# Nanobody replacements against a cyclophilin TM1367-like protein

The target is a cyclophilin TM1367-like domain-containing protein, possibly a single domain of it.

Target sequence: MSTKIKIHTASTGYVEAEIIEEKNPETSKAIIDSLPFESSASTWGEEVYFSIPVDVNEEKSQQEVEIGDCGYWPSGNCFCIFFGRTPASSGDKPVAASPVNVFGRVLGDPKVFNKVKDGETIKVEKA

Starting nanobody, numbered sequentially rather than by an antibody scheme: QVQLQESGGGLVQPGGSLTLSCAASGYTLSYAWSGWFRQAPGKENEGVAAINEDGDFITYADSVKGRFTISRDNAKDTVYLRMNSLKPEDTAIYYCASLYYNKGNRYAKHYWGQGTQVTVSS

Folding the sequences together gives this model.
């Protein structure tokens, strides 16, 4: 049974995601152990990212990810949500600005995050 | 605070070449990524080319592959876009953007330049 989290902004309401522990288990554990947290969202194309109180190293990272992926960017201490093309994308797949440890995926339609505005409060907690 | 300044835009004939420069200043932050982006009238912002900190991962939009080359000069804190074989559809305002971070302060932010106009016409 995978850990589920819920992500909240005023624009989206609650959006569920699940933690995928097998890809980056140390990152996944650190995320779970730090819940709940609250931050200020930033957008970058079809990506939302925000700083979190997690400090783990690059693990099994990747730059090209899938729509719906949640990734952790070690250098920026950011939780990243990918829902489409970023400015770094050459095609339709999301491309992270720097390699990220994928640790989860959004449940349901990740395109709802298109509603998020820069500076909006974003909260993450266990579901 | 990071400031990005584009230069090198202008009017050029079809088939011509331009090189854009993006000089960064005023930062004490670590650099992660830089890219060139463009916006034509009535269109959304489009990624053109991007390059990572080490220069070992480079991407291009399909529409510019083989014609444009992104590069960087770390000694000058400058990112370049060499544009060859220019077409009227390359006409746009070109912006540079860079991602900077400070791990100790859990700070990461994209910075944008003010843009430089490129016009390709007879």
């Amino acid at each position: 049974m995978s850990t589920k989290i819920k992500i909240h902004t005023a624009s989206t309401g609650y959006v569920e995601a699940e933690i995928i522990e097998e890809k980056n288990p140390e990152t996944s554990k650190a995320i779970i152990d730090s819940l709940p947290f609250e931050s200020s969202a930033s957008t970058w194309g079809e990506e939302v990212y925000f700083s979190i109180p997690v400090d783990v190293n690059e693990e099994k990272s990747q730059q090209e990810v899938e729509i719906g992926d949640c990734g952790y960017w070690p250098s920026g201490n950011c939780f990243c949500i990918f829902f489409g093309r970023t400015p770094a994308s050459s095609g339709d797949k999301p491309v992270a600005a720097s390699p990220v440890n994928v640790f989860g995926r959004v449940l349901g339609d990740p395109k709802v995050f298109n509603k998020v505005k820069d500076g909006e409060t974003i909260k993450v907690e266990k579901a | 605070q990071v400031q990005l300044q584009e230069s090198g835009g202008g009017l050029v004939q079809p088939g011509g070449s331009l090189t854009l420069s993006c000089a960064a200043s005023g930062y004490t932050l670590s650099y992660a990524w830089s890219g060139w982006f463009r916006q034509a009238p009535g269109k959304e912002n489009e990624g053109v080319a991007a390059i990572n900190e080490d220069g070992d991962f480079i991407t291009y939009a399909d529409s510019v592959k083989g014609r444009f080359t992104i590069s960087r000069d770390n000694a000058k804190d400058t990112v370049y876009l060499r544009m060859n074989s220019l077409k009227p559809e390359d006409t746009a305002i070109y912006y540079c953007a860079s991602l900077y971070y400070n791990k100790g302060n859990r700070y990461a932010k994209h910075y944008w330049g003010q843009g430089t106009q490129v016009t390709v016409s007879s």

Every structure and binding outcome here comes from prediction, not experiment.

## L99K

On this prediction, L99K would make binding weaker than in the starting design. The binder's L99, in CDR3, packs against target W73, and the lysine mutant has no reliably placed pose. Putting a charge at a hydrophobic contact is probably costly in this setting. The starting design remains the current lead.

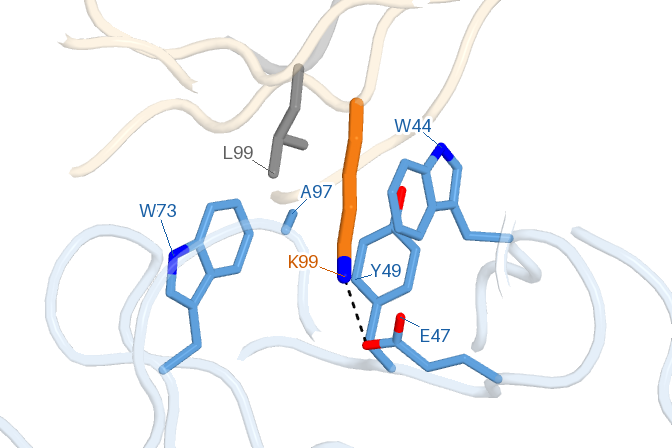
Binder L99K near target W44, E47, Y49 and W73, with the old side chain gray, the new one orange and target residues blue. The close-ups each come from a single predicted structure, whose polar contacts are dashed; the text follows the consensus of the predictions, so the two can differ.

## R106Y

Against the current lead, R106Y is predicted to be about equivalent. In CDR3, R106 lies against target P53 and hydrogen-bonds through its backbone to target S51. Tyrosine could plausibly do both, but the mutant's pose is too uncertain to tell. The lead keeps arginine.

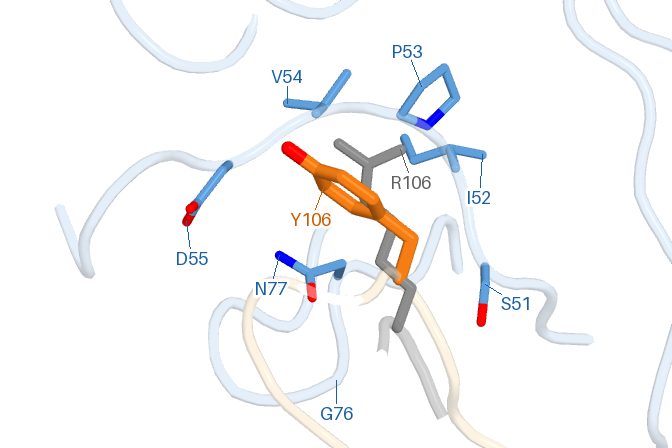
Binder R106Y near target S51, P53, D55 and N77.

## L29F

In the L29F mutant, the predicted interaction with the target is roughly preserved. This CDR1 leucine has no consistent target contact, so a larger hydrophobic group may have little to gain or disturb. The mutant's pose is unresolved, and the replacement is not kept.

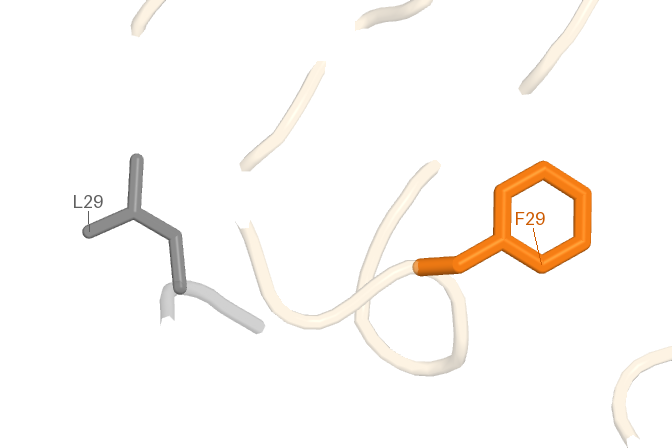
Binder L29F overlaid on the earlier design's pose, with no target residue near enough to draw.

## K103R

K103R would leave predicted binding about the same. K103, in CDR3, forms a salt bridge with target D55. Arginine retains the positive charge and might pair similarly, although no dependable pose confirms it. Lysine stays.

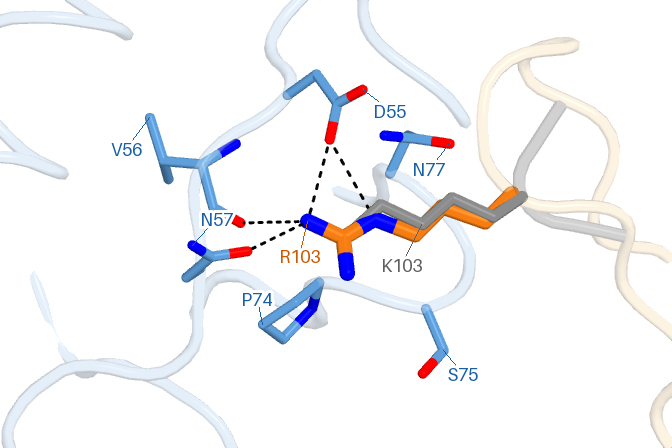
Binder K103R near target D55, P74, S75 and N77.

## K103Q

K103Q is predicted to bind less well than the current lead. Glutamine is polar but neutral, so it cannot form the salt bridge to target D55, and the mutant's placement is uncertain. Together with the arginine result, this suggests that positive charge helps here. The lead is unchanged.

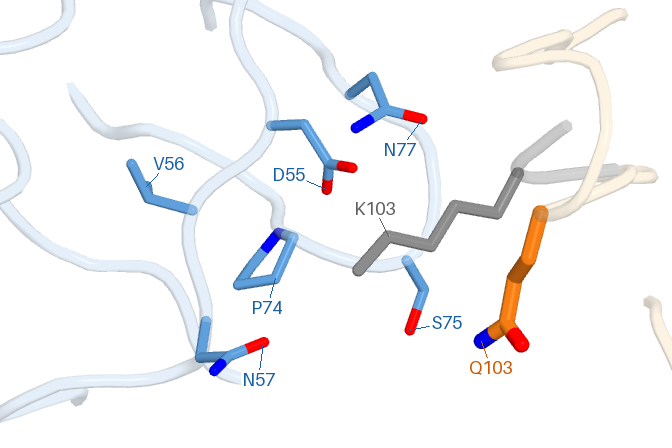
Binder K103Q near target D55, P74, S75 and N77.

## W33A

In the W33A mutant, the modelled interaction is strengthened. The CDR1 tryptophan packs against target A88, A97 and S98 and hydrogen-bonds to the backbone of target A97, whereas alanine only grazes that residue.

The binder also shifts, bringing its A50 against target A88, its F57 against target V95 and its own A97 against target W44. Despite its contacts, the bulky ring may have been preventing a better overall fit. W33A becomes the current lead.

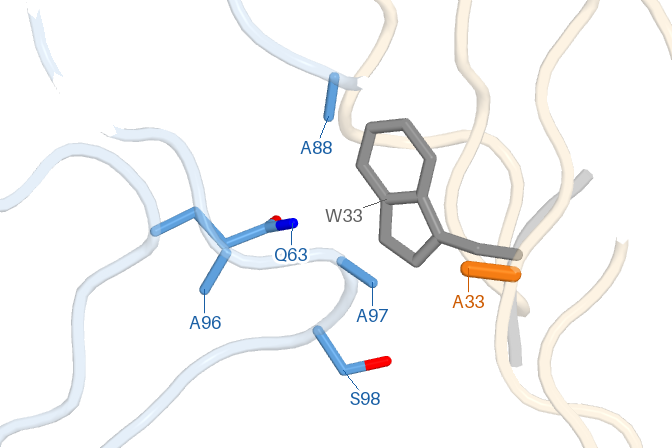
Binder W33A near target A88, A97 and S98.

## L99K on the W33A background

On this prediction, L99K would again weaken binding. The binder's L99 still rests on target W73 in the shifted pose, and lysine again yields no trustworthy arrangement. Removing the CDR1 tryptophan is apparently not enough to accommodate this charge, so leucine stays.

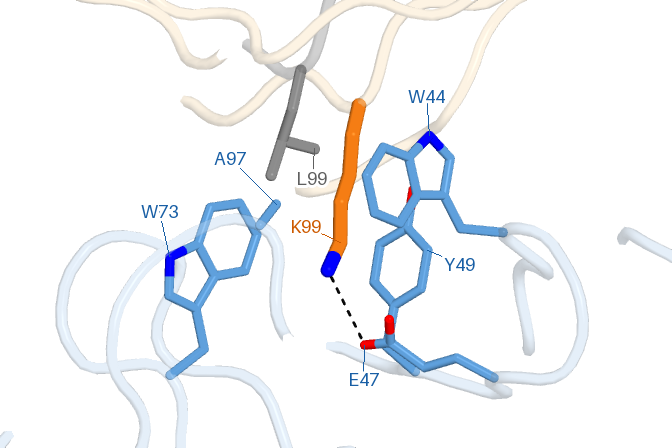
Binder L99K near target W44, E47, Y49 and W73.

## N52W

Relative to the current lead, N52W is predicted to be worse. N52, in CDR2, only brushes target A97. Tryptophan may add more bulk than this spot can take, though the mutant's pose is too doubtful to show a clash. It is not carried forward.

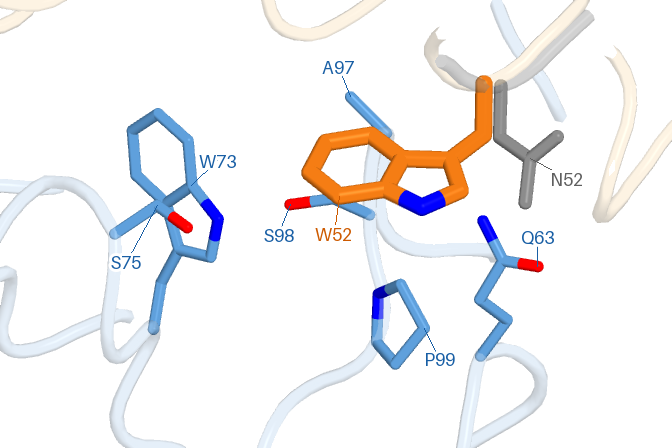
Binder N52W near target Q63, W73, A97 and S98.

## Y101S

In the Y101S mutant, the predicted interaction is greatly weakened. The CDR3 tyrosine packs against target W73 and S75, and with serine no clear pose emerges. Serine keeps a hydroxyl but lacks the ring, suggesting that the broad aromatic surface is what matters. The lead retains Y101.

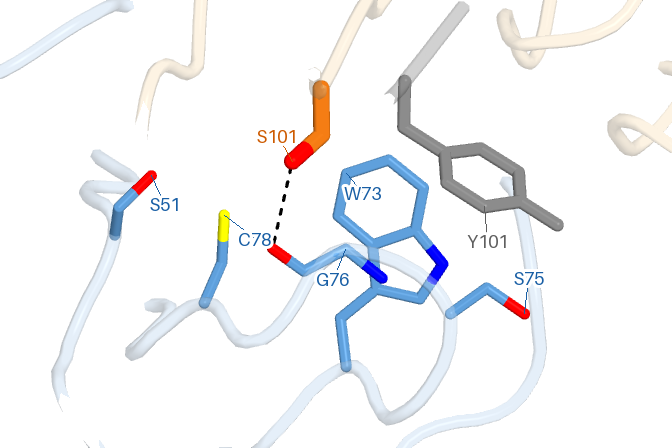
Binder Y101S near target W73, S75 and G76.

## H110L

H110L would make predicted binding much weaker. H110, in CDR3, packs against target W44 and Y49 and hydrogen-bonds to Y49 through both backbone and side chain. The leucine mutant cannot be placed with confidence. Leucine's side chain cannot hydrogen-bond, which may explain the loss, and it is not kept.

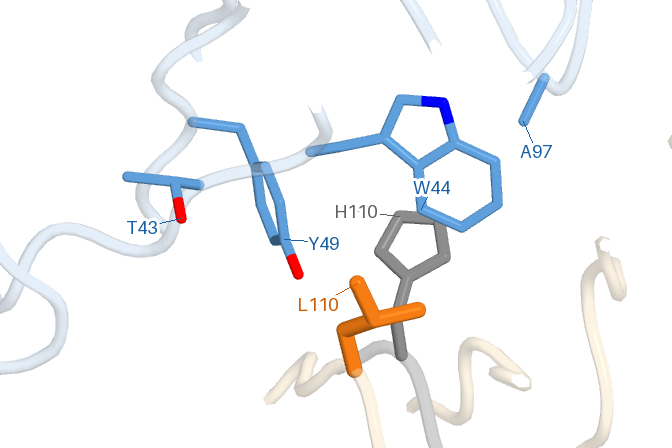
Binder H110L near target T43, W44 and Y49.

## A32Q

A32Q is computed to bind less well than the current lead. This CDR1 alanine sits against target W73, and the glutamine mutant has no settled pose. A longer, polar side chain probably fits poorly so close to the ring. Alanine stays.

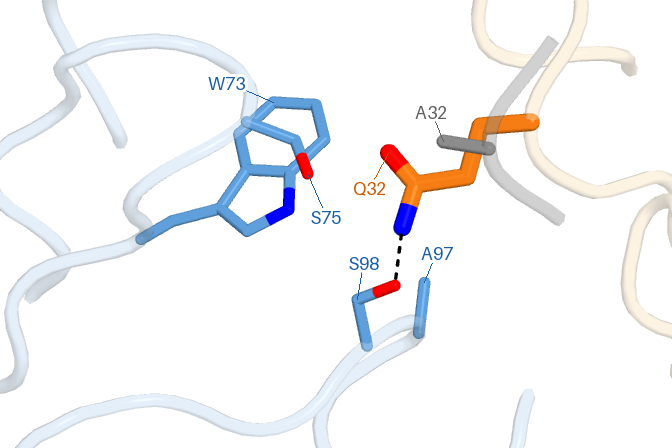
Binder A32Q near target W73, S75 and A97.

## H110D

In the H110D mutant, the predicted interaction is about preserved. Aspartate keeps histidine's hydrogen bonds to target Y49 and its packing on target W44. It no longer packs against Y49, and it brings a negative charge near target D118. The retained bonds may explain why it fares better than leucine, while repulsion could limit any gain. The lead is unchanged.

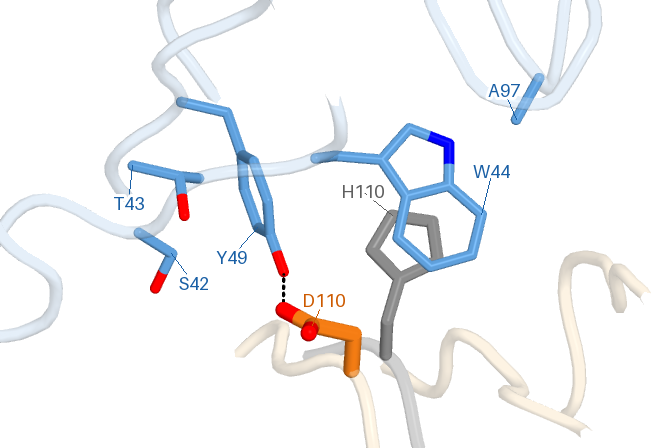
Binder H110D near target T43, W44 and Y49.

## A108M

On this prediction, A108M would make binding far weaker. A108, in CDR3, packs against target W73, and methionine leaves the pose undetermined. Both side chains are hydrophobic, so size is the likely problem: the loop may lie too close to the target for much more than a methyl group. The lead keeps alanine.

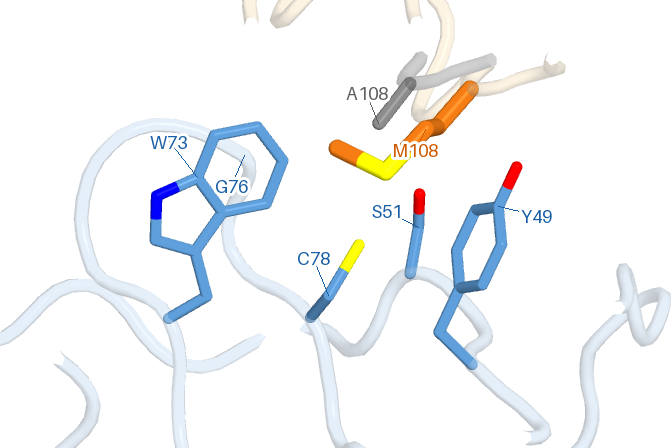
Binder A108M near target Y49, S51 and W73.

## H110T

H110T is predicted to improve on the current lead. Like histidine, threonine hydrogen-bonds to target Y49 and packs against target W44. It gives up packing on Y49 but adds a hydrogen bond to the backbone of target T43. A compact, neutral, polar group seems well suited to this strand.

Elsewhere, the binder's A33 and L99 meet target W44, and its T59 hydrogen-bonds to the backbone of target P87. The binder's A50 loses its packing on target A88, and its A97 comes off target W44. The new lead is W33A+H110T.

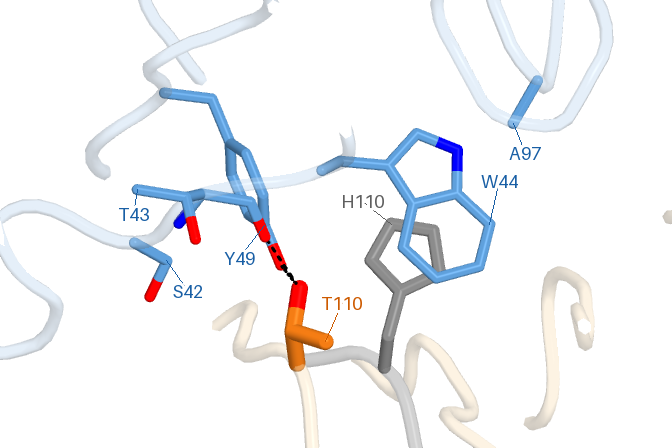
Binder H110T near target T43, W44 and Y49.

## T59G

In the T59G mutant, the modelled interaction is greatly strengthened. T59, in CDR2, hydrogen-bonds to the backbone of target P87 and A88 and packs against A88. Glycine makes only glancing contact with them.

The gains appear nearby. The binder's F37 packs against target G45, its A50 returns to target A88, and its D62 forms a backbone-to-backbone hydrogen bond with target S90. Removing the side chain may let this target loop settle closer to the nanobody. The current lead becomes W33A+T59G+H110T.

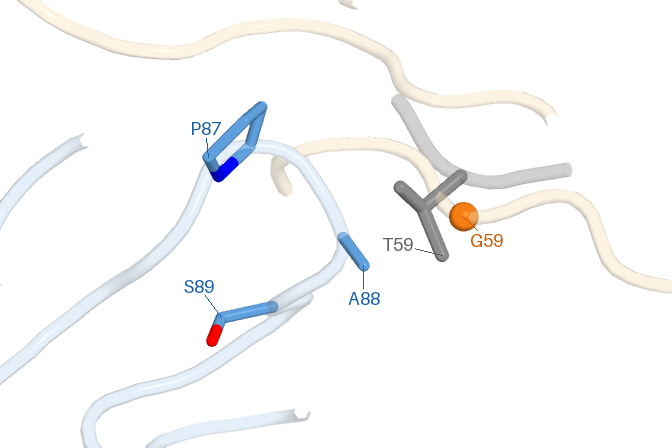
Binder T59G near target P87, A88 and S89.

## A50F+L99K+R106Y

On this prediction, A50F+L99K+R106Y would make binding stronger. In CDR2, A50 packs against target P87 and A88, and phenylalanine extends that contact to target W44 and A97. K99 retains leucine's packing on target Y49 and W73, also lies against W44, and forms a salt bridge with target E47. Y106 keeps arginine's backbone bond to target S51 and its packing on P53 and N77, adding contact with target D55.

The binder's A97 regains target W44, while its A32 leaves target W73 and its F57 leaves target A88.

No single replacement can take the credit. L99K alone is unfavorable on both earlier backgrounds, so the changed surroundings may be what lets its aliphatic stem lie among the rings while its charge finds a partner. All three replacements enter the current lead.

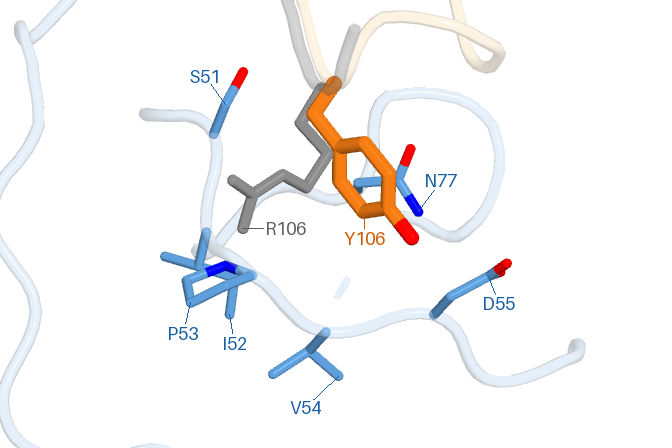
Binder R106Y, one of the mutant's three replacements, near target S51, P53, D55 and N77.

## Y106F

Against the current lead, Y106F is predicted to be about equivalent. Phenylalanine keeps the backbone bond to target S51 and the packing on target P53, D55 and N77, so the hydroxyl seems dispensable. The binder's K103 loses its salt bridge to target D55 and its hydrogen bond to the backbone of target P74. The contacts do not explain why this costs so little. Tyrosine stays.

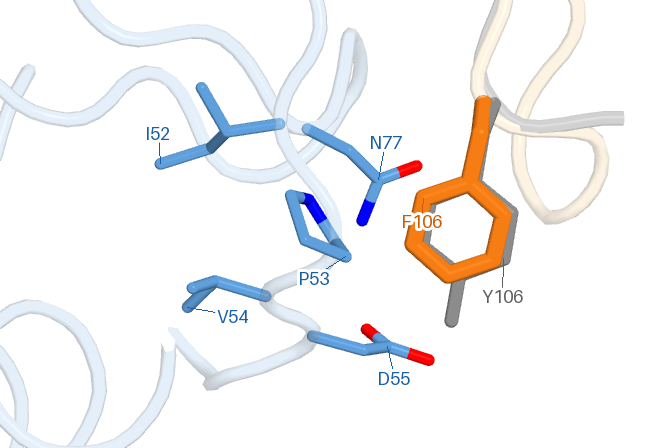
Binder Y106F near target P53, D55 and N77.

## T110F

In the T110F mutant, the predicted interaction is much weakened. Phenylalanine packs against target W44 and A97 but loses threonine's hydrogen bonds to target T43 and Y49. The binder's F37 comes off target W44 and G45, and its F50 off target P87.

Added packing of binder A32 on target W73, binder Y101 on target G76 and binder Y106 on target I52 does not compensate. As with leucine, a nonpolar side chain seems a poor substitute for one that bonds to Y49. The lead keeps threonine.

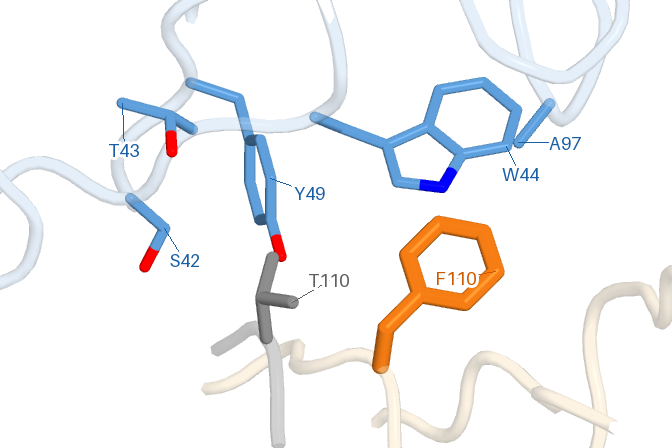
Binder T110F near target T43, W44, Y49 and A97.

## The final design and what the predictions favor

The best design overall is W33A+A50F+T59G+L99K+R106Y+H110T. It is predicted to bind far better than the starting nanobody, with a confidently modelled interface.

Final sequence: QVQLQESGGGLVQPGGSLTLSCAASGYTLSYAASGWFRQAPGKENEGVAFINEDGDFIGYADSVKGRFTISRDNAKDTVYLRMNSLKPEDTAIYYCASKYYNKGNYYAKTYWGQGTQVTVSS

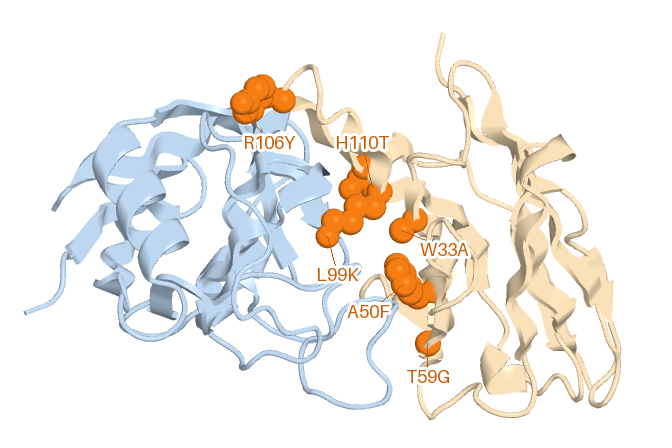
The whole final complex, with the target pale blue, the binder pale orange and side chains that differ from the start as orange spheres.

The predictions favor a CDR3 fitted closely to the target's W44, Y49 and W73. Binder position 101 prefers its aromatic ring to serine, and position 108 appears to need a small side chain. Position 110 does best with threonine, which bonds to target T43 and Y49. Histidine and aspartate are tolerated there, while leucine and phenylalanine are strongly disfavored. Lysine at binder position 99 can pair with target E47, but it is supported only alongside F50 and Y106 in the later background.

Near target D55, a positive charge at binder position 103 is preferred to glutamine, although the salt bridge is not always needed. Binder position 106 accepts arginine, tyrosine or phenylalanine, each bonding through its backbone to target S51.

Around target P87, A88 and A97, the predictions favor making room, with alanine at binder position 33 and glycine at 59, and they disfavor tryptophan at 52. Glutamine at binder position 32, beside target W73, is also best avoided. The binder's F37 and F50 supply aromatic packing on target W44 and P87, and its F57 covers target Q63 and V95. Framework hydrogen bonds from binder G47, D62 and W112 to target R85, S90 and D118, respectively, complete the modelled interface, though no mutant tests them directly.